Designing a nanobody against a YjgF-like protein

The target was a YjgF-like protein, or possibly one domain of it. The site was a mostly helical surface that mixed charged and polar side chains with hydrophobic ones.

Target sequence: MSEIKKVSTANACPPAGPYSQAIIAGPSIFVSGQIPADTKGNLIEGSIADKTKMCCENIKGILTEAGVGLDRVVKVNVFLDDMAHFAEMNGVFEQYFSHKPARSCVAVKQLPKGVPVEIECIAYNGTSAKL

Starting nanobody sequence: DVQLVESGGGLVQPGGSLRLSCAASGDISRINGTGWYRQAPGKQRELVATIFKSGSTFYADSVKGRFTISRDNAKNTVYLQMNSLRPEDTAVYYCNAMRQVGPEEIVYYWGQGTLVTVSS

Folding the sequences together gives this model.
């Protein structure tokens, strides 16, 4: 039976409700949607680029605690409040996820706390086959 | 369409400074961001810095604190001020512009590049 483990770190936005920052389930790591909030849970001011960066830094902090880097991310969901923000979000996203994981990007009616961007992902930490 | 012309490259000693310019012309009204990429021999092209239409900036970790990207909207020109240059900054520097043409469609425009050589 595969073990299920909760991931918790002070190096990312703390949970604001009944959820974990991430769950490890076998080889898969499921990262909760990250909003542009700092490690104290405060929403940041700034542009779409600044906010996307904060989401990605939160994901990076959570995955580091789980023992992997961003290069192990295999699926990303990006939620925007408006597709007009896509180019600016994408310019930052590309720098964090240069390995080109699977991705969905959609505009939604509303995001938590009225933020313009939220990002969730799945990472894979299976045993590497040596070459 | 959009044309990008880089200038300001050259040879400089370690610890020196250079300022690159990227002048944009053509149909520039919908450019969402302009930035600098670089490519050293035998390496992949990498982002150096981007300035978005919003005015926000993004820097690669390797250049933070040493390079500053800025924009002059009246001249449609983006600048890269490069200070404290190191030999590993040696590369061809390319100006890049991005234009969103649909909900998930981006067209990229590239300049021809300008060579920066940092050596003693």
């Amino acid at each position: 039976m595969s073990e299920i483990k909760k991931v918790s770190t002070a190096n990312a936005c703390p949970p604001a409700g009944p959820y974990s920052q991430a769950i490890i389930a076998g080889p898969s790591i499921f990262v909760s949607g990250q909003i542009p909030a700092d490690t104290k849970g405060n929403l940041i001011e700034g542009s779409i680029a600044d906010k996307t960066k904060m989401c990605c830094e939160n994901i990076k902090g959570i995955l580091t605690e789980a023992g992997v880097g961003l290069d192990r991310v295999v699926k990303v969901n990006v939620f925007l409040d408006d597709m007009a923000h896509f180019a600016e979000m994408n310019g930052v996203f590309e720098q964090y996820f240069s390995h080109k994981p699977a991705r969905s990007c959609v505009a939604v009616k509303q995001l938590p706390k009225g933020v313009p961007v939220e990002i969730e992902c799945i990472a894979y930490n299976g045993t590497s086959a040596k070459l | 369409d959009v044309q990008l012309v880089e200038s300001g490259g050259g040879l400089v000693q370690p610890g020196g400074s250079l300022r690159l310019s990227c002048a944009a012309s053509g149909d520039i009204s919908r450019i969402n961001g302009t930035g600098w990429y670089r490519q050293a021999p035998g390496k992949q092209r990498e982002l150096v810095a981007t300035i978005f239409k919003s005015g926000s900036t993004f820097y690669a970790d390797s250049v933070k604190g040493r390079f500053t990207i800025s924009r002059d909207n009246a001249k449609n020109t983006v600048y890269l001020q490069m200070n404290s240059l190191r030999p590993e900054d040696t590369a061809v520097y390319y100006c890049n512009a991005m234009r969103q043409v649909g909900p998930e469609e981006i067209v990229y425009y590239w300049g021809q590049g300008t060579l920066v050589t940092v050596s003693s």

All structures and outcomes here were computed predictions, and none was confirmed by experiment. Each candidate was made from the best design so far, called the parent sequence. Mutations always refer to the nanobody.

The first candidate combined S54V in CDR2 with M98Y in CDR3. S54 had hydrogen-bonded to target E88, while M98 only grazed target A87. Predicted binding was greatly reduced, and no reliable pose emerged. Valine could not keep the hydrogen bond, and tyrosine may have fitted poorly, so either could have been responsible.

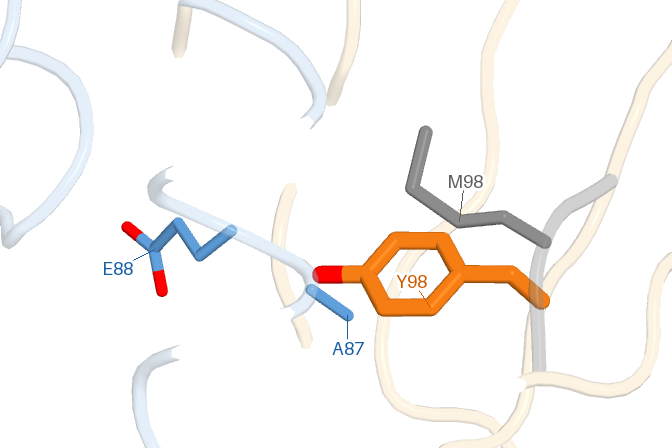
M98Y is shown near target A87 and E88, with the old side chain gray, the new one orange and target residues blue. Throughout, dashed lines are the polar contacts of just the one model drawn; the text goes by what most predictions agree on, which may be fewer bonds.

Next came F52Y, S56N and T57S, all in CDR2. F52 had rested against target A49, E88, G91 and V92, S56 had hydrogen-bonded to target S47 and D50, and T57 had no stable contact. The candidate scored far below the parent sequence and could not be placed confidently. One possible cost was burying the tyrosine hydroxyl against a largely nonpolar patch.

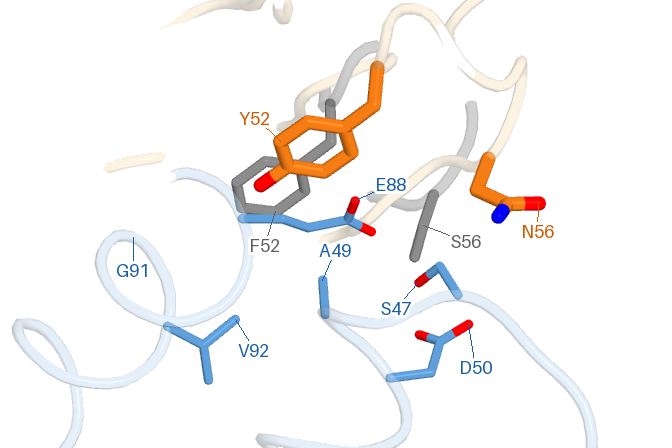
F52Y and S56N are shown with target S47, A49, D50, E88, G91 and V92.

I106L and Y108L changed CDR3, where I106 lay against target F86, A87 and N90 and Y108 brushed target N90 and E94. The modelled interface deteriorated sharply. Without a dependable pose, contacts could not explain the loss.

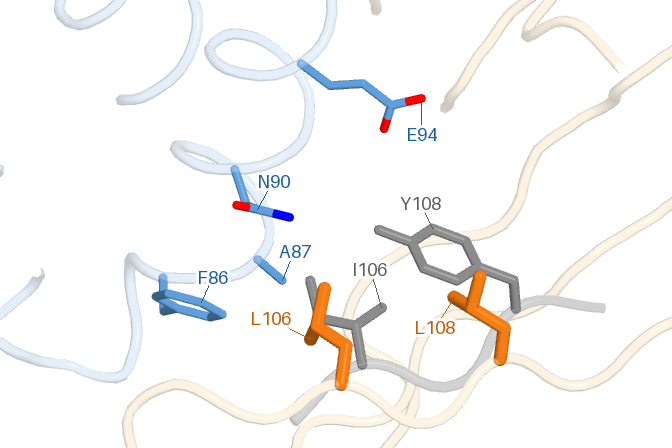
I106L and Y108L are shown with target F86, A87, N90 and E94.

S56Y, F58Y and P103G were tried together. S56 had bonded to target S47 and D50, F58 had covered target V92, Q95 and Y96, and P103 had touched target M83. By the model, this candidate was far less likely to bind, and its placement was uncertain. Bulk at 56, a hydroxyl at 58 or a looser CDR3 could each have contributed.

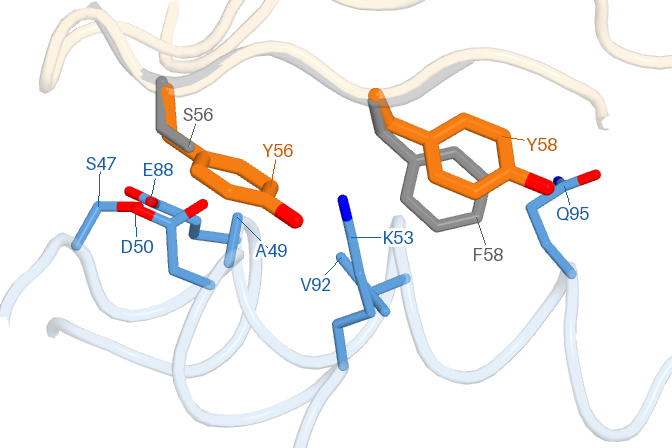
S56Y and F58Y are overlaid on the parent's pose near target S47, D50, K53, V92 and Q95.

P103G and E104G removed two CDR3 side chains that met target M83, with E104 also reaching target F86. Predicted binding was reduced, and no pose was convincing. Two glycines probably gave up packing surface and made the loop more costly to order.

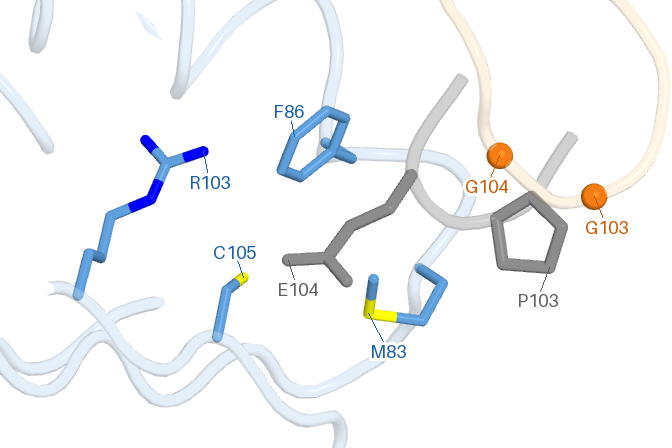
P103G and E104G are overlaid on the parent's pose near target M83 and F86.

F58N and Y108R replaced the ring lying on target V92, Q95 and Y96 and the ring skimming target N90 and E94. The modelled interface improved, and this became the parent sequence. R108 formed a salt bridge with target E94, and N58 lay against target K53 and Q95. Framework residues Y37 and L47 also reached target E94, and the backbone of nanobody T57 bonded to target K53, although I106 lost target N90. The new charge pair was a plausible source of the gain, but neither mutation was tested alone.

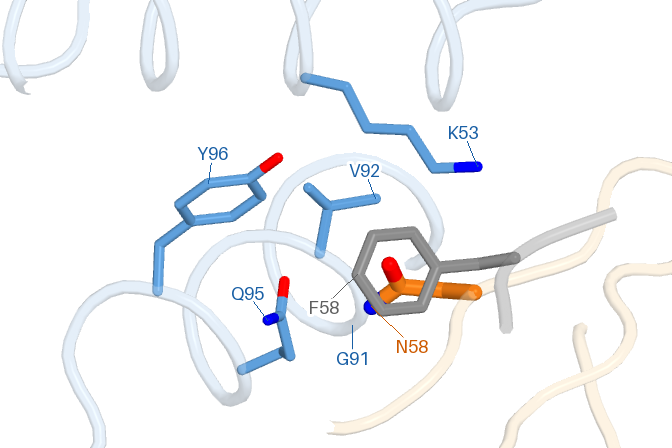
F58N is shown with target K53, V92, Q95 and Y96.

S56L and Y59S followed. In the new parent, S56 hydrogen-bonded to target S47, and the backbone of Y59 to target Q95. The candidate scored far below its parent, with no trustworthy pose. Leucine may have forfeited the serine's bond without finding compensating contacts in this background.

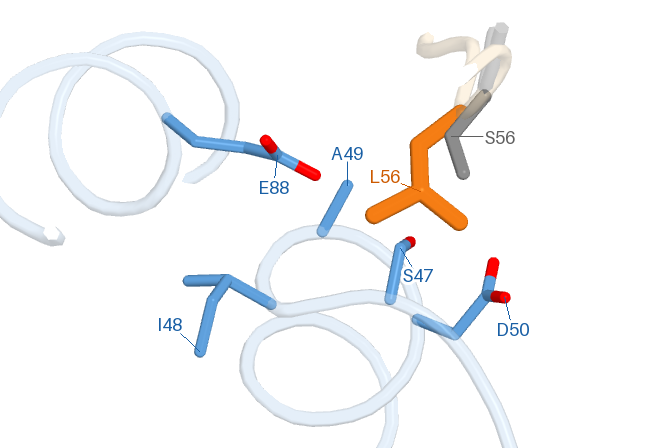
S56L is overlaid on the parent's pose near target S47, A49 and D50.

N32I altered a CDR1 contact with target A87, and was paired with E104G at the contact with target M83 and F86. The modelled interface deteriorated. I32 still met target A87, but G104 hardly reached its former partners, and nanobody Q100 lost its packing against target F86. These losses apparently outweighed renewed contacts from S56 to target D50 and from I106 to target N90.

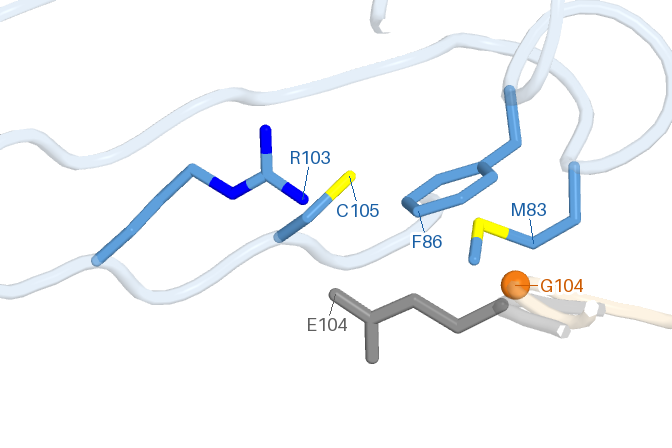
E104G is shown with target M83 and F86.

Another candidate carried S54Q, S56L and I106L. The serines had bonded to target E88 and S47, respectively, and I106 had touched target F86 and A87. Predicted binding fell steeply. The pose was too uncertain to show why, though the loss of both serine bonds may have mattered.

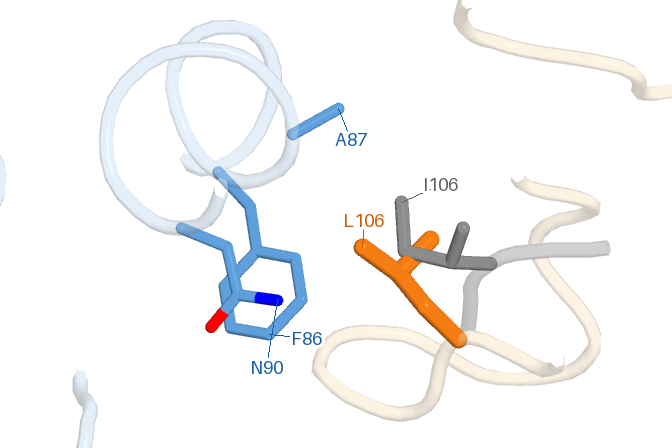
I106L is shown with target F86, A87 and N90.

S54Q and S56L were then combined with N58L, replacing the same serines and the asparagine beside target K53 and Q95. Predicted binding was improved, and all three mutations were carried forward. Q54 rested on target S47, L56 on target A49 and K53, and L58 on target K53, V92, Q95 and Y96. Nanobody T50 gained a hydrogen bond to target Q95, Q100 gained one to the backbone of target F86, and I106 regained target N90. The contacts of F52 with target E88 and of T57 with target K53 were lost.

The two leucines probably formed a joint hydrophobic surface, using the aliphatic stem of the target lysine as well as its nonpolar neighbours. Since S56L had appeared in two losing candidates that kept N58, its value seemed to depend on position 58.

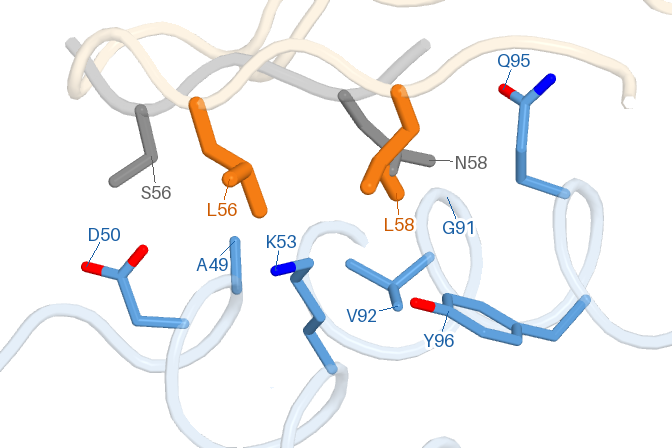
N58L and S56L are shown with target A49, K53, V92, Q95 and Y96.

Y59S and I106L were applied to this parent, in which Y59 only brushed target Q95 and I106 met target F86, A87 and N90. Predicted binding was essentially unchanged, and the parent was retained. Both new residues reproduced the old contacts. This suggested that the earlier losses involving these mutations arose from their companions or from the background.

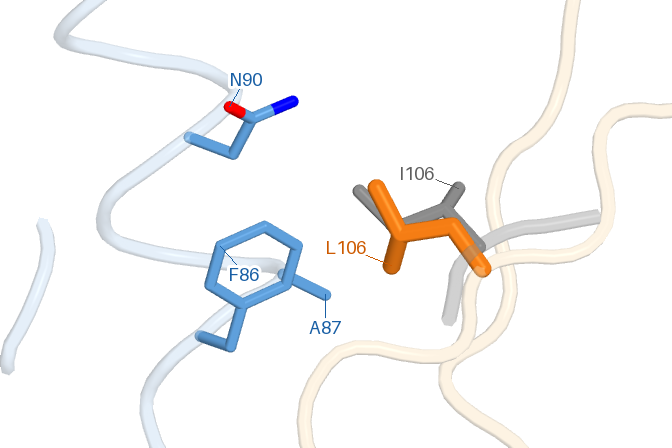
I106L is shown beside target F86, A87 and N90.

L56Y, P103A and E104G changed the leucine on target A49 and K53 and the CDR3 pair over target M83 and F86. The modelled interface deteriorated greatly, leaving no credible pose. An oversized ring in CDR2 and lost packing in CDR3 were both possible causes.

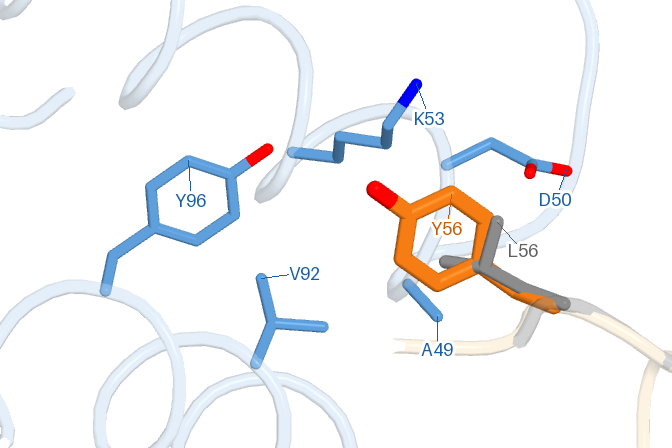
L56Y is overlaid on the parent's pose near target A49, D50 and K53.

L56Y and E104G were also tried with P103 left in place against target M83. This candidate likewise scored far below the parent and lacked a reliable placement. P103A was therefore not needed for the drop, but the other two mutations remained confounded.

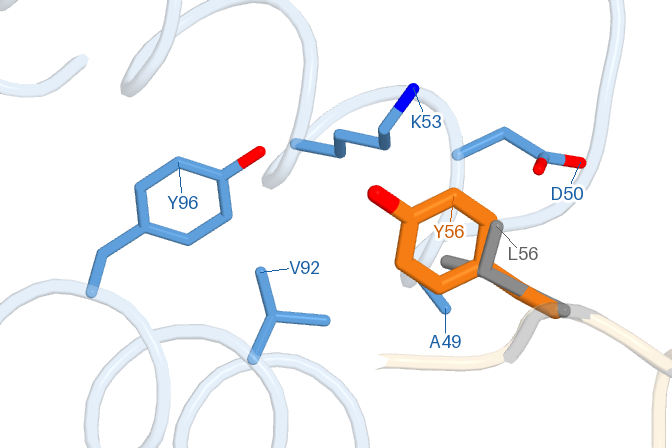
L56Y is laid onto the parent's pose beside target A49, K53, V92 and Y96.

F52L, L56N and Y59S came next. F52 had covered target A49, G91 and V92, L56 had met target A49 and K53, and Y59 had grazed target Q95. The model made this candidate much less likely to bind. N56 hydrogen-bonded to target S47 and D50 and still touched A49, but L52 made only glancing contacts. Nanobody Y37, L58 and Q100 also lost interactions with target E94, Y96 and the F86 backbone, respectively. The added hydrogen bonds apparently could not make up for looser packing.

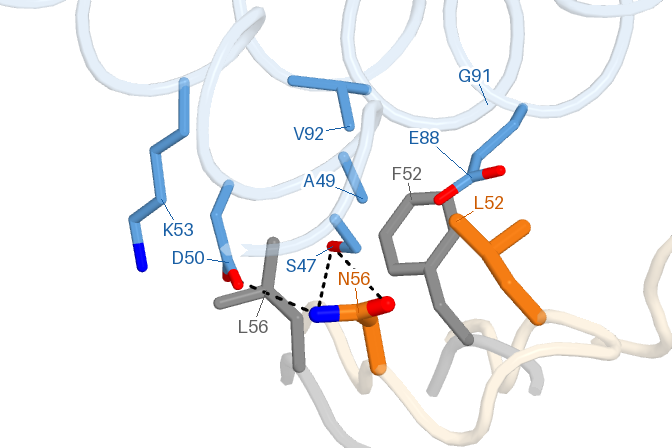
L56N and F52L are shown with target S47, A49, D50, K53, G91 and V92.

Y59H and M98W replaced a tyrosine at the edge of target Q95 and a methionine that now rested on target G91. The candidate scored above the parent sequence and replaced it. H59 only skimmed target Q95, and W98 lightly touched target A87 and G91, so the contacts did not explain the gain.

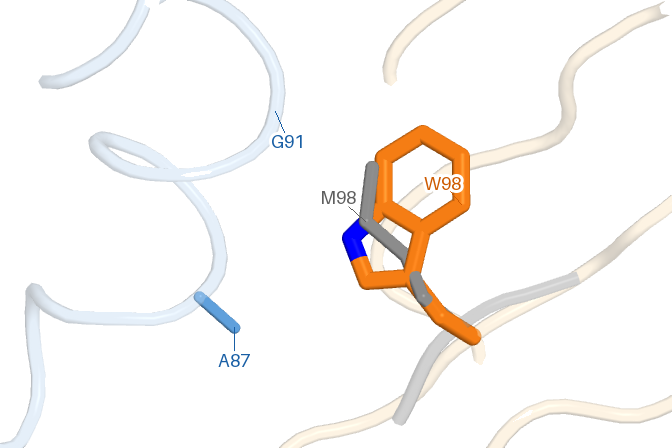
M98W is shown with target A87 and G91.

This was the best design overall, with predicted binding far above that of the start and a confidently modelled interface. It carried S54Q, S56L, F58L (by way of asparagine), Y59H, M98W and Y108R.

Final nanobody sequence: DVQLVESGGGLVQPGGSLRLSCAASGDISRINGTGWYRQAPGKQRELVATIFKQGLTLHADSVKGRFTISRDNAKNTVYLQMNSLRPEDTAVYYCNAWRQVGPEEIVRYWGQGTLVTVSS

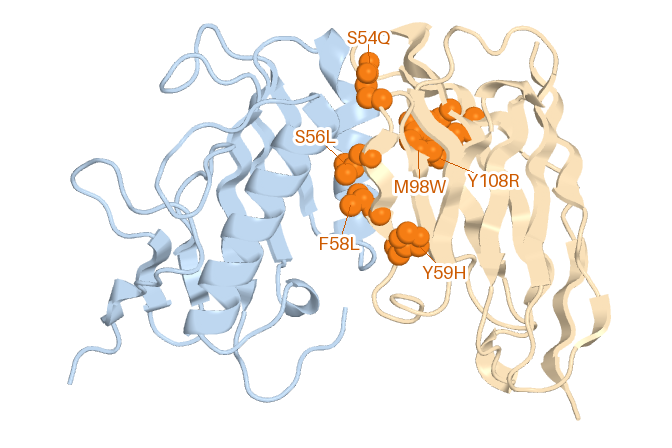
The final complex is shown with the target pale blue, the nanobody pale orange and side chains that differ from the start as orange spheres.

For this target, the predictions favored a hydrophobic CDR2 face, with phenylalanine at 52 over target A49, G91 and V92, and leucines at both 56 and 58 spanning target A49, K53, V92, Q95 and Y96. Polar partners bordered this patch: arginine at 108 and tyrosine at 37 for target E94, and threonine at 50 for target Q95. In CDR3, the favored design kept Q100 bonded to the backbone of target M83, F86 and A87, P103 and E104 around target M83, and an aliphatic residue at 106, where leucine also seemed acceptable. Position 59 appeared tolerant, and tryptophan at 98 was accommodated.

The predictions disfavored every candidate that replaced F52, put tyrosine or asparagine at 56, or put glycine at 104, as well as those with leucine at 56 beside asparagine at 58. Those choices are the ones to avoid, with the caution that each was seen only alongside other mutations.